# Editing a minibinder against a DUF488 domain-containing protein

The target is a bacterial DUF488 domain-containing protein.

Target sequence: MSKTFVTTIGFTKTNAEGFFERLLSAGVKKVVDVRLHNTSQLAGFAKADDLSYFLRKLGAIQYVHQPLLAPTDTMLKAYKKEKGEWSVYEDRFLGLMRERKIETRLKPEMLEGACLLCSEATPHHCHRRLVVEYLNGKWGETLAVKHL

Starting binder sequence: MDDDDDEFEELEEALFDEFDFLDYFRRRPPRDREFFEYFMDRVRQLVRRFMRLAKGFSDDKARAIFKLLRRLSRRLDRLMERTFRRRRRRRRH

Folding the sequences together gives this model.
Amino acid sequence: MSKTFVTTIGFTKTNAEGFFERLLSAGVKKVVDVRLHNTSQLAGFAKADDLSYFLRKLGAIQYVHQPLLAPTDTMLKAYKKEKGEWSVYEDRFLGLMRERKIETRLKPEMLEGACLLCSEATPHHCHRRLVVEYLNGKWGETLAVKHL
Amino acid sequence: MDDDDDEFEELEEALFDEFDFLDYFRRRPPRDREFFEYFMDRVRQLVRRFMRLAKGFSDDKARAIFKLLRRLSRRLDRLMERTFRRRRRRRRH
């Protein structure tokens, strides 16, 4: 049985060329924005309306904001603003994904050609990695994941 | 850090991202005037944000942002001129 190909990407510590060319080279069909807040004025090309427009014009890539896969404001503040521990955030975020039952609300075919987007430069301390690992575990390793 | 420093750094970073994006467009130029108008609207939004925040900046910070805005505007004008000037340089004989 073939696997569903899913990627992830972050936009900090990269330039516009690095960001967009990675998406284009990977054959991304849609960007699934898993940020809680996608209207921030940080990183001009990553503001939701602009990002949606540029993705369409540069590569016919669809853009969707998926708050189902985003952290809560409370846990984000605790980790980012109050400089909390990653392990605490990780546990709370996985608990949230479990509570939301995302594995029953989503299907693997919905993620074909999808790229999960958040801000972090690497997936190591980012919920985008936790989402794909959680879903893959629940779906019996049906996802082939590449972090761009 | 106080809120003034945070707002300055955010605005400065947003301006540098626009320069970065213009550099990308130089290598992959859009041939669509509507696309440039869209980009011009982004620059106008940054100017309006600066005007809202300027009273809270030190003179040095305000001057730095103003210089960046001027550089951004000049680069955008040059890119637009080069992109559409090349089409007008075709001879019709």

Nothing here was measured: every structure and every outcome is a computer prediction.

Step 1. What does Arg52→Tyr do in the binder's second helix? Prediction: The edit is expected to hurt. Neither the starting design nor the variant can be placed reliably on the target, so contacts cannot explain the difference. The starting design remains the best design so far.

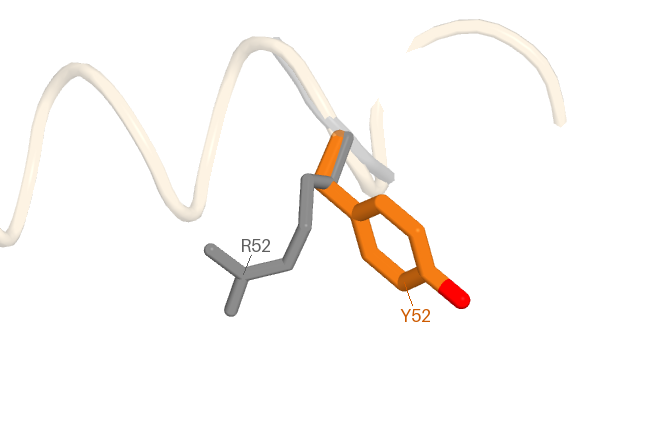
Arg52→Tyr, with the old binder laid onto the new pose, the old side chain gray and the new one orange; target residues, blue in close-ups, are too distant to appear. Throughout, dashed lines are the polar contacts of just the one model drawn; some don't hold up in repeat predictions, and the text doesn't count them.

Step 2. How does the binder fare with Ala14→Asp and Arg27→Leu in its first helix, plus Asp32→Ser in the loop? Prediction: This combination is computed to be unfavorable and is dropped. The binder's position on the target is still uncertain, leaving no dependable contacts to interpret.

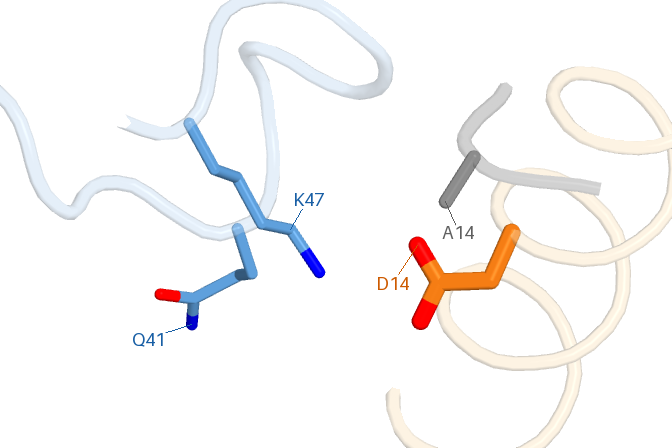
Binder edit Ala14→Asp, with target Gln41 and Lys47.

Step 3. What comes of Pro29→Leu in the binder's loop? Prediction: The variant is expected to be a stronger binder. It now takes a well-defined position, with its Leu29 resting against target Leu58. Contact between two nonpolar side chains may help seat the loop, though removing proline's backbone constraint could also matter. The edit is kept.

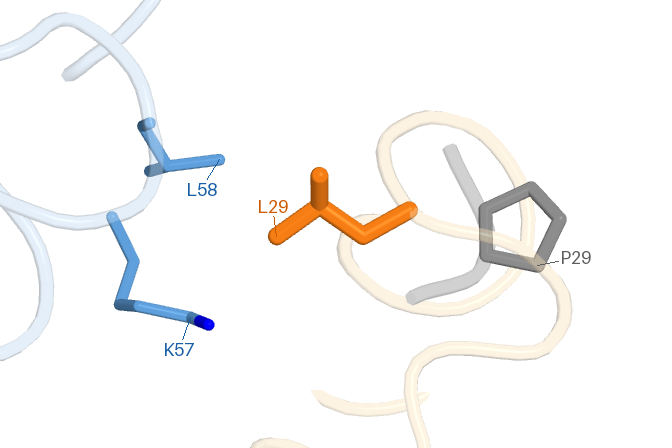
Binder edit Pro29→Leu, with target Lys57 and Leu58.

Step 4. What is the effect of Tyr24→Trp in the binder's first helix? Prediction: It is strongly disfavored by the calculation. Binder Tyr24 lies against target Ala16, Glu17, Phe20, Glu21 and Leu58, and hydrogen-bonds to that Glu21. With tryptophan, the binder no longer has a reliable placement, perhaps because the larger ring fits this site poorly. Tyrosine stays.

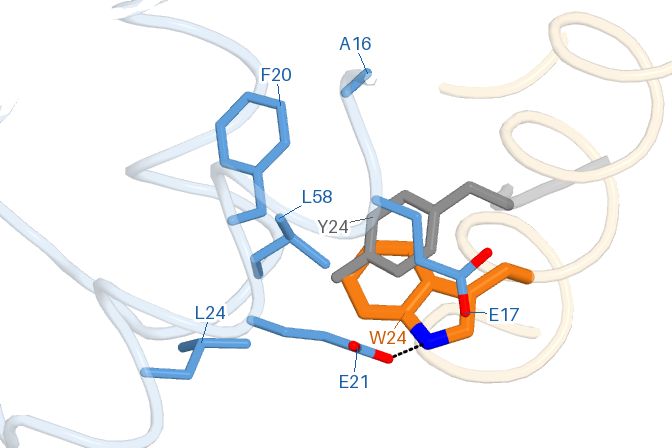
Binder edit Tyr24→Trp, with target Ala16, Glu17, Phe20, Glu21 and Leu58.

Step 5. What happens with Glu34→Asp and Arg42→Tyr in the binder's second helix? Prediction: The pair is expected to help greatly. Binder Glu34 had a hydrogen bond to target Tyr53 and a salt bridge to target Lys57; the shorter aspartate only grazes Tyr53. Binder Tyr42 gives up arginine's salt bridge to target Asp50, but still lies against target Gly44 and Asp50 and adds Phe45 and Phe54. Its hydrogen bond to the target backbone moves from Gly44 to Phe45. Binder Phe39 also reaches target Phe54, while some contacts at target Asn15 and Ala16 disappear. Aromatic packing plausibly outweighs the lost salt bridges, though the edits are not separated here. Both carry forward.

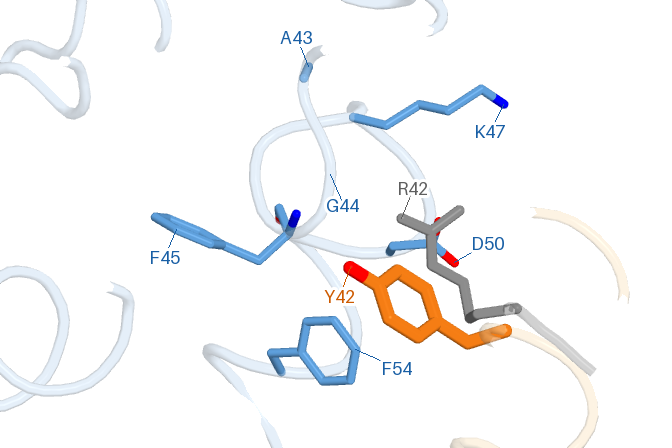
Binder edit Arg42→Tyr, with target Gly44, Phe45, Asp50 and Phe54.

Step 6. How do Glu10→Arg and Phe21→Ala in the binder's first helix combine with Asp34→Glu in its second? Prediction: Together they are computed to be favorable. Binder positions 10 and 34 only brush the target, before and after. Binder Phe21 had contacted target Ala16, Phe20, Phe45 and Phe54, whereas alanine scarcely reaches Ala16. However, binder Phe25 now meets target Phe20, and binder Leu11 meets target Leu42. Removing a bulky ring may let the helix settle more comfortably. This variant becomes the best design so far.

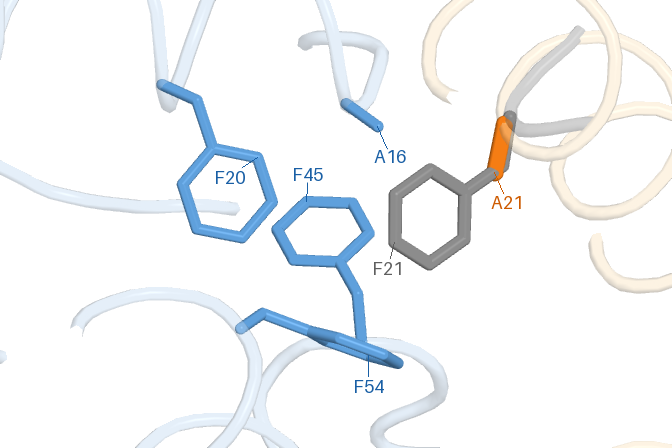
Binder edit Phe21→Ala, with target Ala16, Phe20, Phe45 and Phe54.

Step 7. What does Tyr42→Leu do in the binder's second helix? Prediction: The edit is predicted to be very harmful. Leucine keeps contact with target Asp50 but loses target Gly44, Phe54 and the hydrogen bond to the Phe45 backbone. Binder Phe50 also leaves target Leu42, and new contacts along the first helix do not compensate. Tyrosine seems to suit this site by combining a broad ring with a hydrogen-bonding tip, and it is retained.

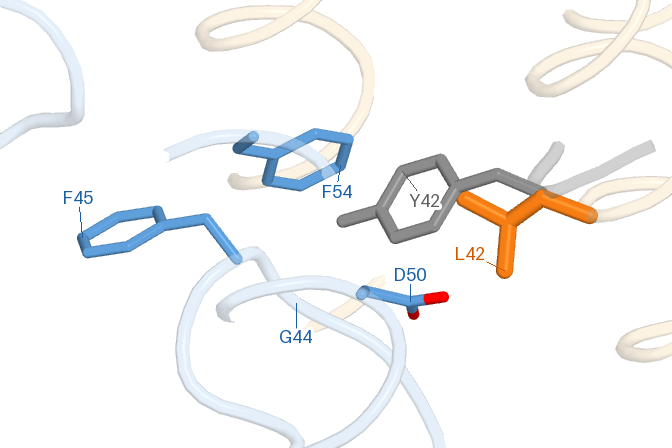
Binder edit Tyr42→Leu, with target Gly44, Phe45, Asp50 and Phe54.

Step 8. What follows from Tyr24→Ala and Arg28→Lys in the binder's first helix? Prediction: This design is expected to be a much weaker binder. Of the tyrosine's partners, alanine keeps only target Glu17. Binder Arg28 had formed a salt bridge with target Glu21 and leaned on target Leu58; lysine merely skims target Leu24 and Leu58. Both polar links to target Glu21 vanish along with much of the packing, so either edit could be responsible. Neither is kept.

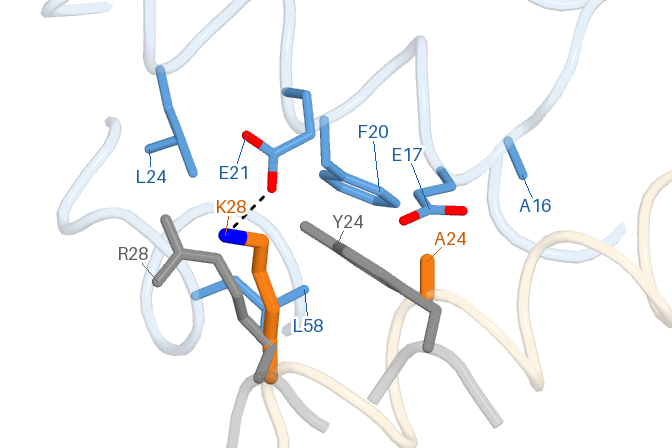
Binder edits Tyr24→Ala and Arg28→Lys, with target Glu17, Phe20, Glu21, Leu24 and Leu58.

Step 9. How does the binder edit Tyr24→Trp fare on the best design so far, which has changed since step 4? Prediction: Again it is expected to hurt considerably. This time the binder has a clear placement, and tryptophan preserves most of tyrosine's contacts, including the hydrogen bond to target Glu21. Yet it loses target Ala16, binder Arg28 loses its salt bridge to target Glu21, and binder Phe50 leaves target Leu42. The extra bulk may disturb other contacts. The edit is dropped.

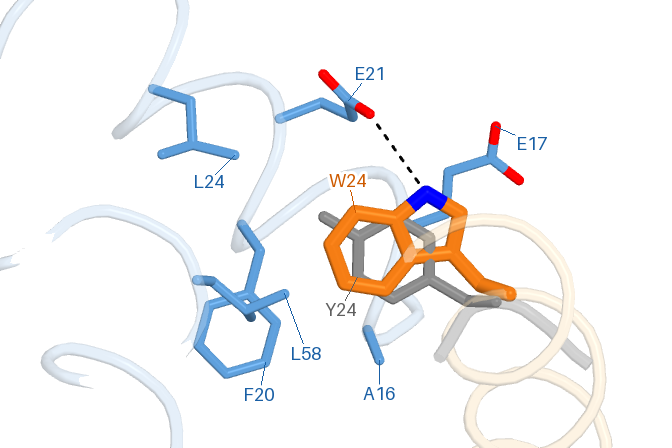
Binder edit Tyr24→Trp, with target Ala16, Glu17, Phe20, Glu21 and Leu58.

Step 10. What about Asp20→Arg and Phe25→Ala in the binder's first helix, with Arg49→Leu in its second? Prediction: The set is computed to be highly unfavorable and is discarded. Binder position 20 hardly reaches target Asn15 either way. Binder Phe25 had covered target Phe20, Phe54 and Leu58, while binder Arg49 lay against target Gln41 and hydrogen-bonded to its backbone. Neither replacement holds a lasting contact. These losses probably outweigh any relief from removing a positive charge near target Lys47, but their shares are unknown.

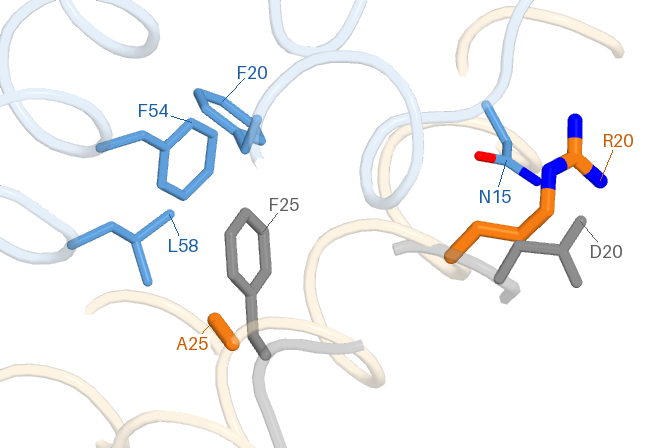
Binder edits Phe25→Ala and Asp20→Arg, with target Asn15, Phe20, Phe54 and Leu58.

Step 11. What happens when Ala21→Phe alone restores the original ring in the binder's first helix? Prediction: The reversal is disfavored by the calculation. Binder Phe21 regains target Ala16, Phe20, Phe45 and Phe54, but binder Phe25 loses its hold on target Phe20, Phe54 and Leu58. The two rings, one helical turn apart, appear to compete for the same nonpolar patch. This suggests that alanine contributed to the gain in step 6, and it stays.

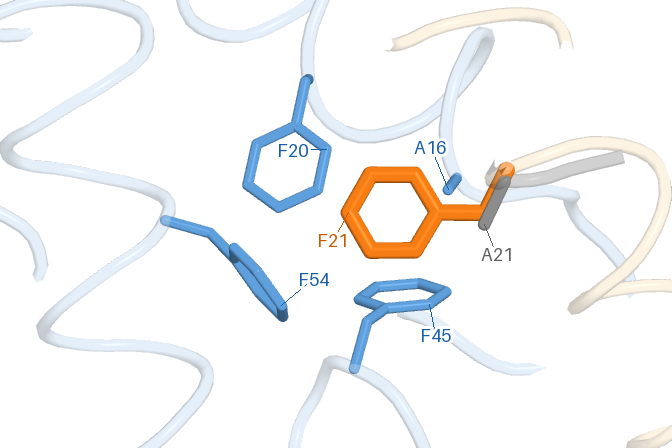
Binder edit Ala21→Phe, with target Ala16, Phe20, Phe45 and Phe54.

Step 12. How does the binder respond to Ala21→Phe and Tyr24→Trp together? Prediction: A weaker binder is expected. Binder Phe21 again takes up the nonpolar patch as binder Phe25 loses it. Tryptophan touches target Glu17, Phe20 and Leu58, but makes no hydrogen bond to target Glu21. The setback is smaller than with tryptophan alone, which the contacts do not clearly explain. Neither edit carries forward.

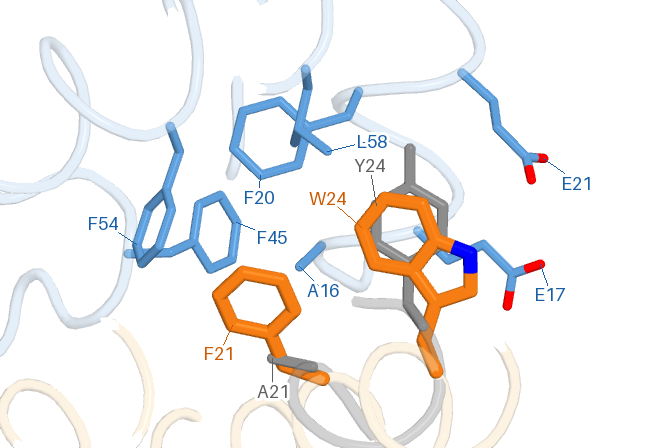
Binder edits Tyr24→Trp and Ala21→Phe, with target Glu17, Phe20, Glu21, Phe45, Phe54 and Leu58.

Step 13. What results from Phe25→Lys in the binder's first helix, with Tyr38→His and Arg49→Tyr in its second? Prediction: The combination is predicted to be very harmful. The variant cannot be positioned with confidence, so only the old contacts offer clues. Binder Tyr38 had hydrogen-bonded to target Asp50 and lain against target Tyr53 and Phe54, and binder Arg49 had held target Gln41. A charged lysine also seems ill suited to the nonpolar patch under binder Phe25. No single edit can be blamed, and all are dropped.

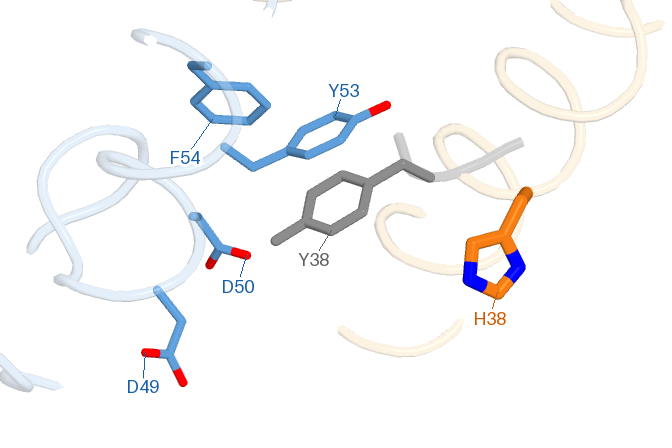
Binder edit Tyr38→His, with the variant laid onto the earlier design's pose beside target Asp49, Asp50, Tyr53 and Phe54.

Step 14. What does the binder edit Tyr38→Leu do by itself? Prediction: The calculation strongly disfavors it. Leucine still meets target Tyr53 and Phe54, but loses both packing and the hydrogen bond at target Asp50. Other contacts rearrange, with binder Phe35 leaving target Tyr53 and binder Leu29 gaining target Phe54 and Lys57. Nonpolar contact alone seems insufficient here; tyrosine's reach and hydroxyl probably matter. The best design so far is unchanged.

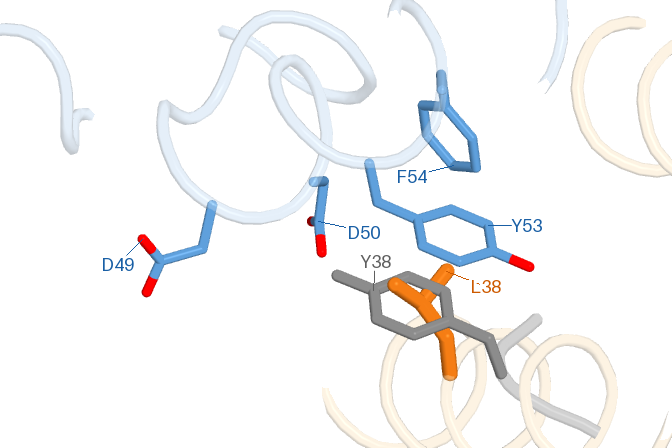
Binder edit Tyr38→Leu, with target Asp49, Asp50, Tyr53 and Phe54.

Step 15. What is the effect of Arg10→Asn in the binder's first helix, with Glu34→Leu and Phe35→Leu in its second? Prediction: These edits are expected to hurt greatly. Binder position 10 loses its faint touch on target Leu42, and binder Leu11 leaves that residue too. Binder Leu34 gains packing on target Tyr53, but binder Leu35 only grazes it, where phenylalanine had spanned target Tyr53, Phe54 and Lys57. Losing that ring is a plausible cause, though it is not tested alone. The edits are discarded.

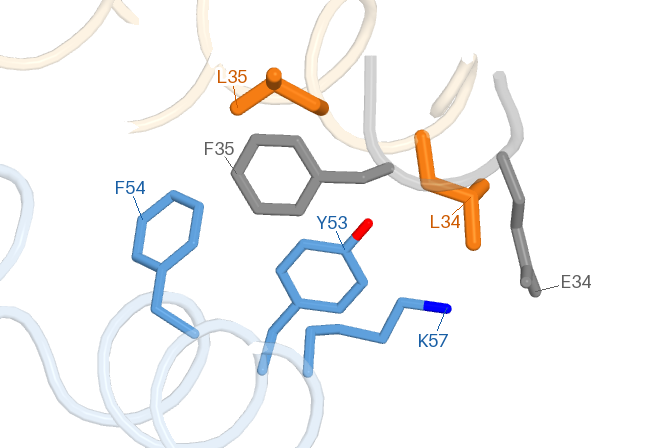
Binder edits Phe35→Leu and Glu34→Leu, with target Tyr53, Phe54 and Lys57.

The best design overall comes from step 6 and differs from the start by Glu10→Arg, Phe21→Ala, Pro29→Leu and Arg42→Tyr. It has a confidently modelled interface and is expected to be a much stronger binder than the starting design.

Final binder sequence: MDDDDDEFERLEEALFDEFDALDYFRRRLPRDREFFEYFMDYVRQLVRRFMRLAKGFSDDKARAIFKLLRRLSRRLDRLMERTFRRRRRRRRH

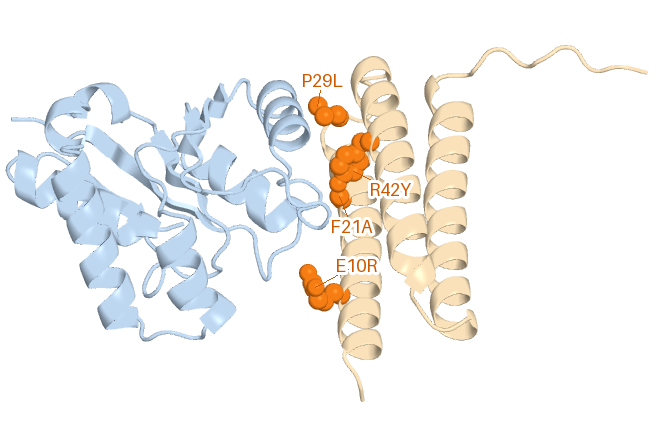
The whole final complex, with the target pale blue, the binder pale orange and side chains that differ from the start as orange spheres.

The predictions favor a binder that covers target Phe20, Tyr53, Phe54 and Leu58 with nonpolar side chains, here binder Phe25, Leu29, Phe35 and Phe39. They favor tyrosine at binder positions 24, 38 and 42, where it combines packing with hydrogen bonds to target Glu21, Asp50 and the Phe45 backbone, respectively. Around this core, binder Arg27, Arg28 and Asp32 pair with target Glu17, Glu21 and Lys57, binder Arg49 holds target Gln41, and binder Leu11 and Phe50 cover target Leu42, though none of these outer residues is tested alone.

The predictions argue for keeping binder position 21 small, apparently to leave room for binder Phe25. They argue against tryptophan at binder position 24 and leucine at 38 or 42 and, less certainly because other edits came along, against alanine at 24 or removing the rings at 25 and 35.